# Mutations at the interface of a minibinder with RecX

A helical phenylalanine presents its aromatic ring at the modelled binding site on RecX, a regulatory protein from Bacillota. Around it lie other hydrophobic side chains, a tyrosine and several charged residues.

Target sequence: MGIVTKIVEQKNNKENVNIYIDHEFFAGVHKEVIYKFRIEEGIQVDKEKLELLIFDENLRRAKNRAFSILARTMQSEMLLRDKLSKEGYQGEIIDNVIEILKEYKMVNDEEYAKNYVRNKINSNKYGKKRIIFELTKKKISEDIINKVISEIEDEKIYENAVYLAKKKLRSIKDKDKNKIYQKLSQHLAYKGYDYEIIKKVVNAVMKDSSN

Starting minibinder, 64 residues: MKDIYEELKEELEKKAEEVKNLSFDEAVDILFAAIKEKSEKLDQQQIHKMLNSGLRIYKEIKNQ

All structures and outcomes described here were computed rather than measured, and real binding may differ.

In the starting design, that phenylalanine, Phe67, met binder residues Val28, Leu31, Phe32 and Ile35 from helix 2, and Leu51 and Leu55 from helix 3. Each trial modified the best design so far, and its mutations were carried forward only if they improved on it.

## Trial 1: V28I

Binder Val28, in helix 2, rested against target Asn64 and Phe67. V28I was predicted to leave the binder better able to bind RecX, and was kept. Isoleucine met the same two residues, while binder Leu51 lost contact with target Met106. The extra carbon may have filled the space beside the ring more completely.

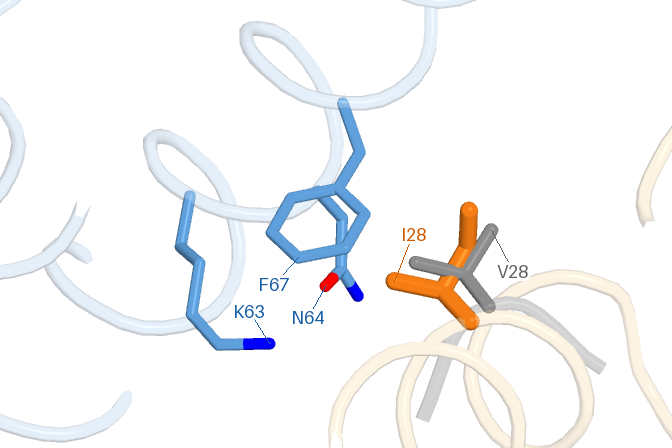
V28I, with the old side chain in gray, the new one in orange, and target Lys63, Asn64 and Phe67 in blue. The close-ups each come from a single predicted structure, whose polar contacts are dashed; the description keeps to bonds found in a majority of the models.

## Trial 2: I35A

Further along helix 2, Ile35 now only grazed target Phe67, Tyr104 and Met106. I35A was computed to be affinity-reducing. Alanine retained just a faint contact with Met106, and binder Leu51 parted from target Leu70. Despite its light contacts, the isoleucine probably supported the surrounding hydrophobic cluster.

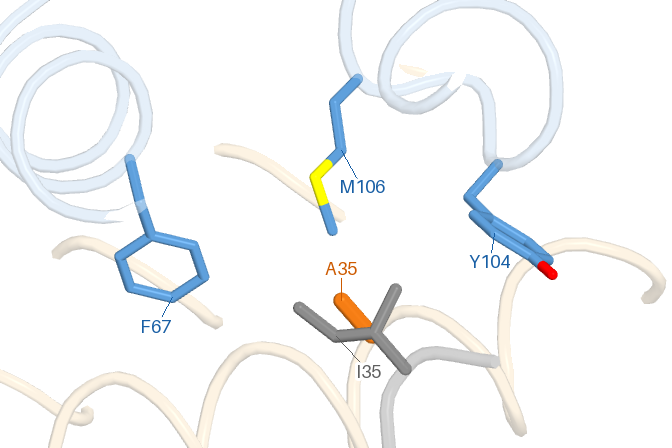
I35A beside target Phe67, Tyr104 and Met106.

## Trial 3: F32L+E40D+I47A

Binder Phe32, in helix 2, touched target Lys63, Phe67, Ile100, Tyr104 and Met106. Glu40, in the following loop, brushed target Lys105, on which Ile47 of helix 3 rested. With F32L+E40D+I47A, predicted binding was far weaker than in the best design so far. No reliable pose emerged. Shrinking two hydrophobic side chains was a plausible cause, although the trial could not apportion blame.

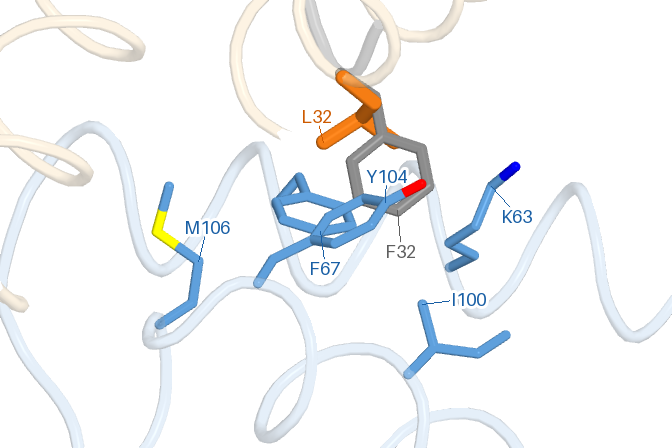
F32L among target Lys63, Phe67, Ile100, Tyr104 and Met106.

## Trial 4: K36G+L42I+I47W

Lys36 of binder helix 2 lay against target Tyr104, while the binder's loop residue Leu42 formed a backbone hydrogen bond to target Lys105, also the partner of Ile47. The computed verdict on K36G+L42I+I47W was a severely impaired binder. It could not be placed on RecX with confidence. Glycine may have loosened the helix, or the new isoleucine and tryptophan may have fitted poorly.

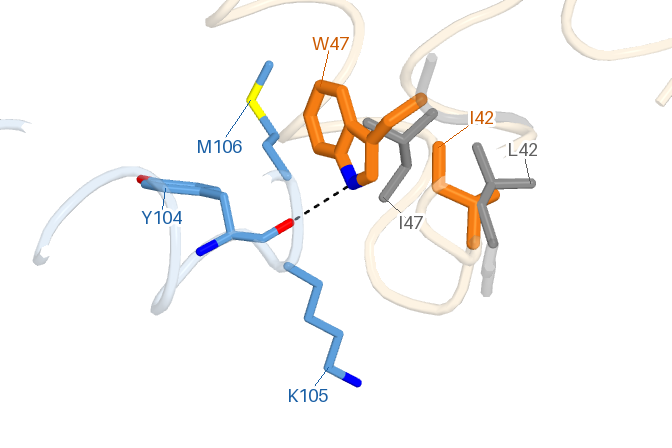
I47W and L42I near target Tyr104, Lys105 and Met106.

## Trial 5: K36L+Q45H+N52I

Binder Lys36 contacted target Tyr104; in helix 3, Gln45 met target Met74 and Asn52 hydrogen-bonded to the backbone of target Ala71. K36L+Q45H+N52I was expected to leave the design far less able to bind. Its pose was too uncertain to assign contacts. Isoleucine cannot form a side-chain hydrogen bond, but any of the three mutations could have been responsible.

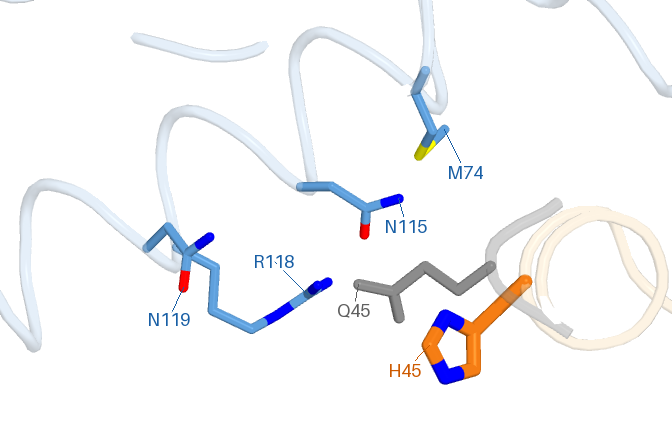
Q45H with target Met74, Asn115, Arg118 and Asn119.

## Trial 6: I47A

Binder Ile47 leaned on Lys105 in a target loop. Taken alone, I47A was predicted to reduce affinity. Alanine only skimmed target Tyr104, Lys105 and Met106, and binder Phe32 lost Met106. Gains elsewhere, including hydrogen bonds to target Tyr104 and Glu111, did not compensate. Position 47 apparently needed enough bulk to cover the lysine's hydrocarbon stem.

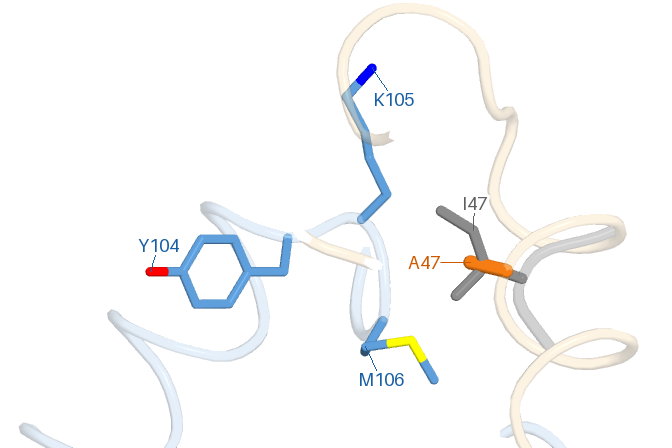
I47A beside target Tyr104, Lys105 and Met106.

## Trial 7: E40D

Glu40, in the binder loop, scarcely reached target Lys105. With E40D, modelled binding was about as strong as in the best design so far, and the mutation was not adopted. Aspartate kept both the charge and the marginal contact, suggesting that side-chain length mattered little here.

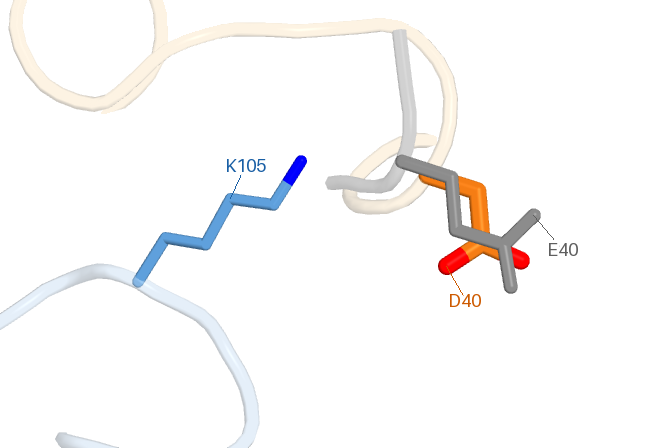
E40D near target Lys105.

## Trial 8: I28L+F32V+E40W

Binder Ile28 touched target Asn64 and Phe67, Phe32 spanned the neighbouring hydrophobic patch, and Glu40 grazed target Lys105. The prediction for I28L+F32V+E40W was an impaired binder. Leucine and tryptophan preserved their predecessors' contacts, but valine reached only target Phe67 and Tyr104, giving up Lys63, Ile100 and Met106. Binder Asp29 also lost its salt bridge to Lys63. Reduced coverage at position 32 seemed the likeliest cause, though it was not isolated.

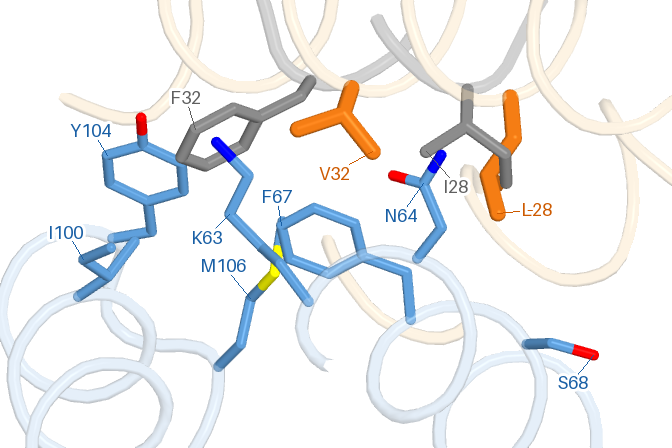
F32V and I28L with target residues including Asn64, Phe67, Ile100, Tyr104 and Met106.

## Trial 9: Q45S

Gln45, early in binder helix 3, lay on target Met74. Q45S was predicted to leave the design about equally able to bind, so glutamine stayed. Serine hardly reached the methionine, which implied that this contact contributed little.

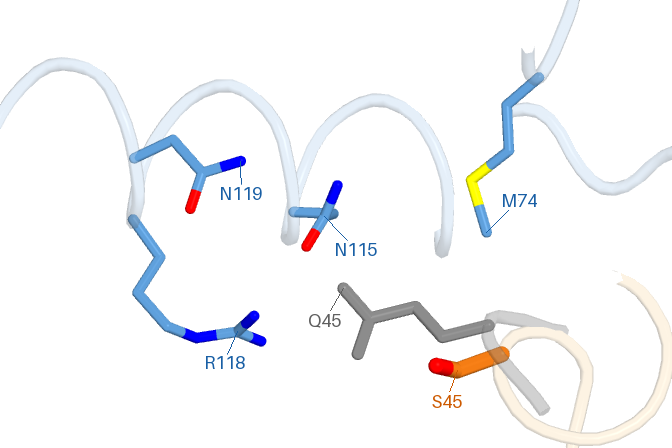
Q45S with target Met74, Asn115, Arg118 and Asn119.

## Trial 10: K36L

Binder Lys36 lay alongside target Tyr104. On its own, K36L was computed to be strongly affinity-reducing. Leucine still touched the tyrosine, but binder Ser39 no longer did, and binder Leu42 lost its backbone hydrogen bond to target Lys105. Replacing a long, flexible chain with a branched one may have unseated this edge of the interface.

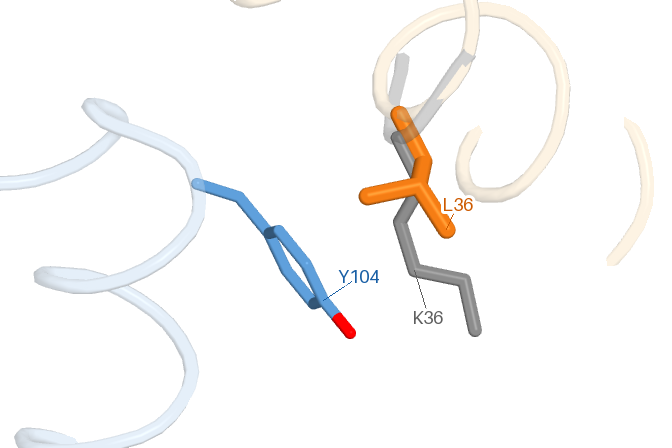
K36L beside target Tyr104.

## Trial 11: Q45E+I47V+H48Q

In binder helix 3, Gln45 touched target Met74 and Ile47 touched target Lys105, while His48 hydrogen-bonded to the backbone of target Leu70 and met Thr73 and Met74. With Q45E+I47V+H48Q, binding was expected to be weaker than in the best design so far. Glutamate made only glancing contacts, and valine kept Lys105. Glutamine lost Thr73 but bonded to the target backbone at both Leu70 and Ala71. The smaller side chain at 47 was a possible cause, as with I47A.

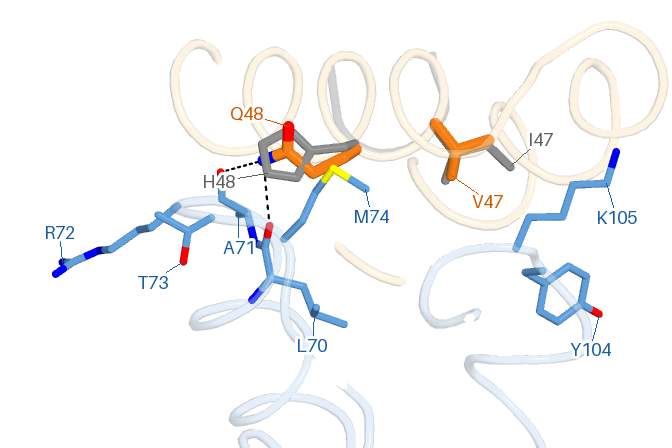
H48Q and I47V with target residues including Leu70, Ala71, Thr73, Met74 and Lys105.

## Trial 12: L51M

Leu51, in binder helix 3, sat against target Phe67, Leu70 and Ala71. The computed verdict on L51M was an improved binder, and it joined V28I in the best design so far. Methionine held those contacts and added target Met106, probably because its unbranched chain reached further across the patch. Binder Phe32 exchanged target Tyr104 for Leu101, and binder His48 and Leu55 gained target Ala71 and Phe67, respectively, although binder Asp25 lost its salt bridge to target Arg60.

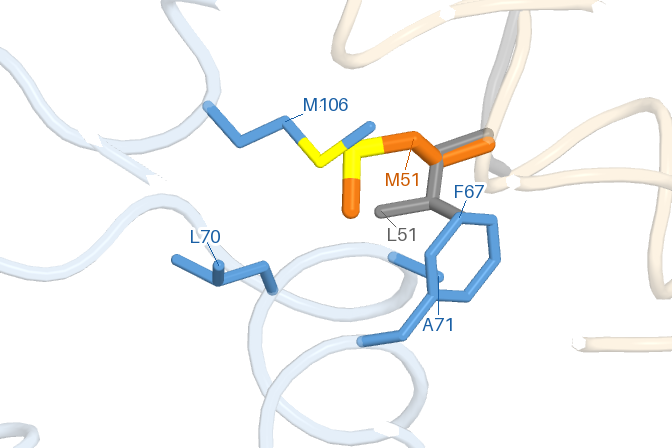
L51M among target Phe67, Leu70, Ala71 and Met106.

## Trial 13: E26D+I28V+Q44K

In binder helix 2, Glu26 brushed target Arg60 and Ile28 met target Asn64 and Phe67. Gln44, in helix 3, made backbone-mediated hydrogen bonds with target Glu111 and Tyr112. E26D+I28V+Q44K was predicted to leave the design less able to bind. Aspartate gained a salt bridge to Arg60 and valine kept the same partners, while lysine touched target Met74, Asn108 and Glu111 without hydrogen bonding. The lost bonds or the reversal of V28I may have outweighed the new bridge.

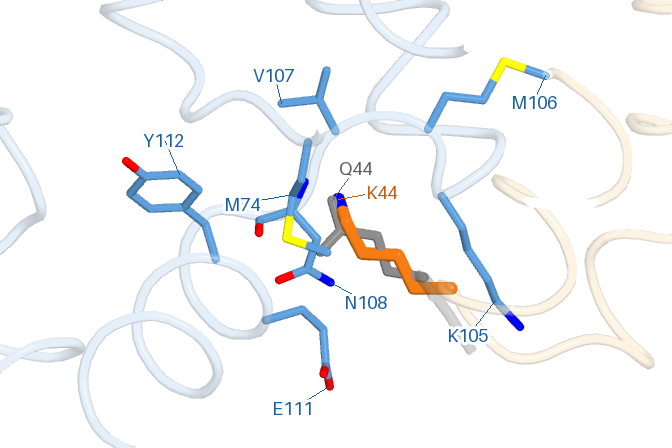
Q44K with target residues including Met74, Asn108, Glu111 and Tyr112.

## Trial 14: L42G+D43Y+Q44R

Where the binder loop entered helix 3, Leu42 hydrogen-bonded to target Lys105, Asp43 grazed target Glu111, and Gln44 engaged target Glu111 and Tyr112. L42G+D43Y+Q44R was modelled as sharply reducing affinity. None of the new residues held a persistent contact, and binder Ser39 lost target Tyr104 and Lys105. A more flexible loop or bulkier side chains may have displaced this segment.

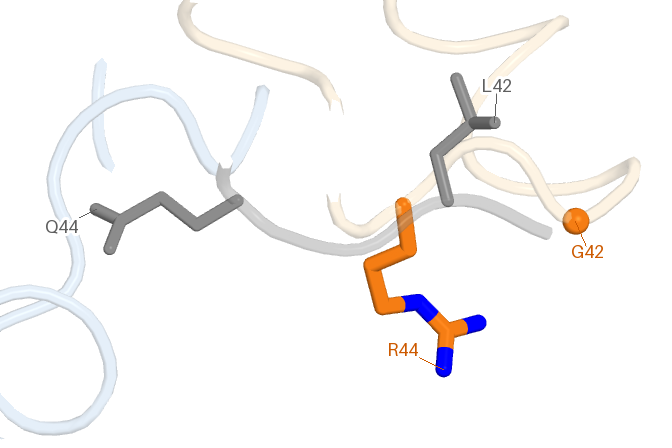
Q44R and L42G, with the old binder laid onto the new pose and no target residue close enough to be drawn.

## Trial 15: F24L+F32M+K36M

Along binder helix 2, Phe24 skimmed target Ser68, Phe32 met target Lys63, Phe67, Ile100, Leu101 and Met106, and Lys36 met target Tyr104. With F24L+F32M+K36M, predicted binding roughly matched that of the best design so far, which was retained. Leu24 had no lasting contact, Met32 kept Lys63, Phe67 and Met106, and Met36 kept Tyr104. Long, flexible methionine seemed an adequate substitute at both positions, although opposing effects could have cancelled.

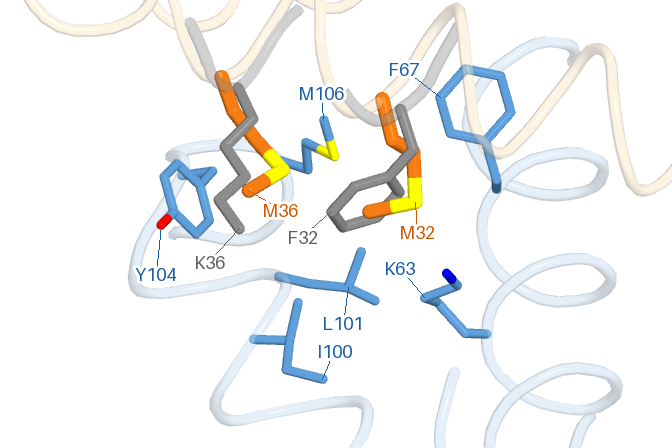
F32M and K36M with target Lys63, Phe67, Ile100, Leu101, Tyr104 and Met106.

## Trial 16: Q45E

Binder Gln45 now contacted target Met74 and Asn115. The prediction for Q45E was an essentially equivalent binder, and it was not carried forward. Glutamate merely brushed Met74. As with serine, losing contact seemed to cost little here.

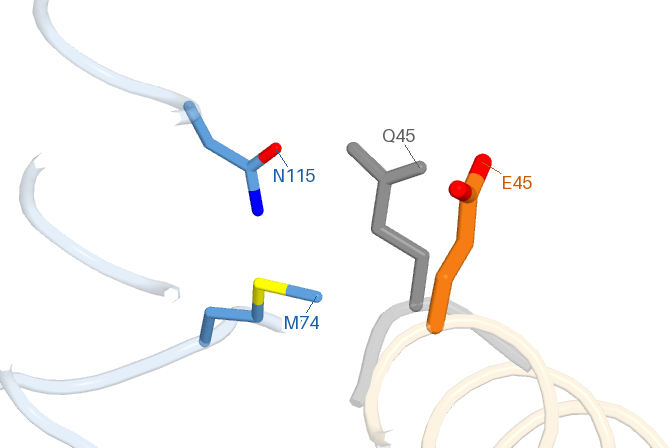
Q45E beside target Met74 and Asn115.

## Trial 17: I28T+K36P+I47F

Binder Ile28 rested on target Asn64 and Phe67, Lys36 on target Tyr104, and Ile47 on target Lys105. I28T+K36P+I47F was expected to leave the design much less able to bind. No dependable arrangement of the complex was found. Proline could have distorted helix 2, but polar threonine and bulky phenylalanine may also have contributed.

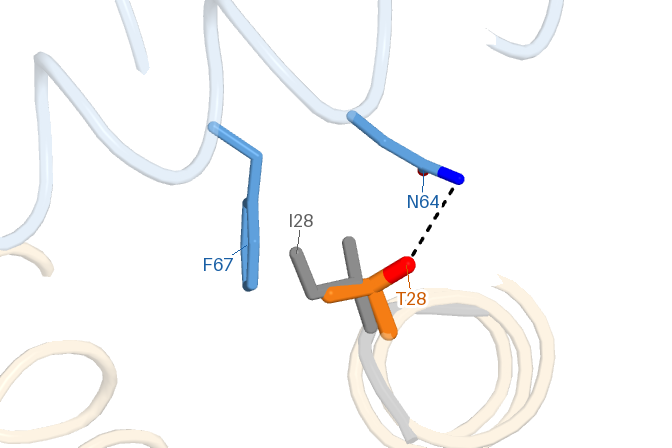
I28T beside target Asn64 and Phe67.

## Trial 18: E40K+Q44L+H48Q

Binder Glu40 grazed target Lys105, and Gln44 hydrogen-bonded with target Glu111 and Tyr112. Binder His48 bonded to the backbone of target Leu70 and touched Ala71, Thr73 and Met74. E40K+Q44L+H48Q was computed to be affinity-enhancing, and was kept.

Lys40 remained peripheral, whereas Leu44 nestled against target Met74, Met106, Glu111 and Tyr112, and Gln48 hydrogen-bonded to the backbones of Leu70 and Ala71. Binder Asp25 regained its salt bridge to target Arg60, while binder Leu42 lost its bond to Lys105. Added hydrophobic burial and backbone bonding offered a plausible explanation, but none of these mutations was tried alone.

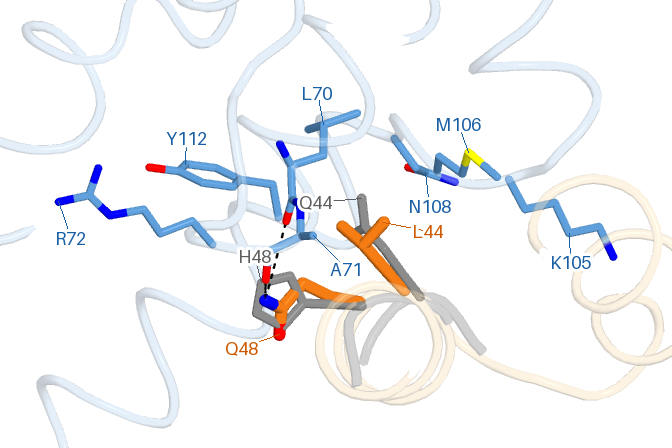
Q44L and H48Q with target residues including Leu70, Ala71, Met106 and Tyr112.

## The final design: V28I+E40K+Q44L+H48Q+L51M

The best design overall came from trial 18. Its interface was modelled with confidence, and it was predicted to bind far better than the starting design.

Final sequence: MKDIYEELKEELEKKAEEVKNLSFDEAIDILFAAIKEKSKKLDLQQIQKMMNSGLRIYKEIKNQ

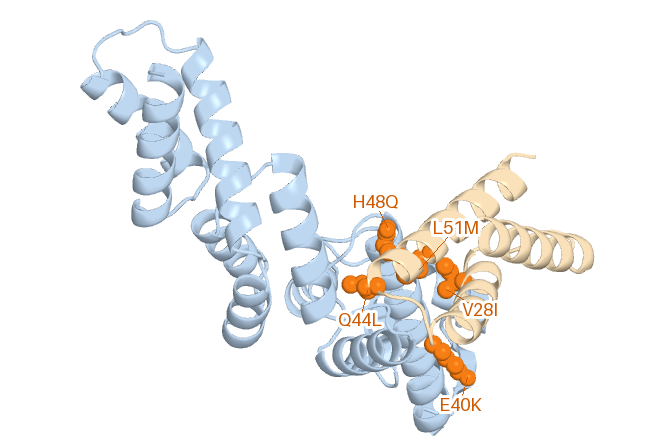
The final complex, with RecX in pale blue, the binder in pale orange, and side chains that differ from the start as orange spheres.

## What RecX wants from a binder

The predictions favored broad hydrophobic coverage of target Phe67 and Met106. On the binder, this meant isoleucine over valine at 28, methionine over leucine at 51, and a large side chain at 32, with isoleucine preferred to alanine at 35 and at 47, beside target Lys105. Against target Tyr104, position 36 appeared to suit a long, unbranched chain such as lysine or perhaps methionine.

Binder Leu44 and Gln48 were favored in combination with Lys40. The amides of Gln48 and Asn52 engaged the target backbone around Ala71, and binder Asp25 and Asp29 formed salt bridges at target Arg60 and Lys63, although these polar contacts were never tested individually. Positions 40 and 45 seemed tolerant.

The predictions disfavored leucine at 36 and alanine at 35 or 47. They also argued against combinations that put valine or leucine at 32, glycine or proline at 36, or an aromatic ring at 47, or that replaced the whole junction from 42 to 44 with glycine and bulky residues.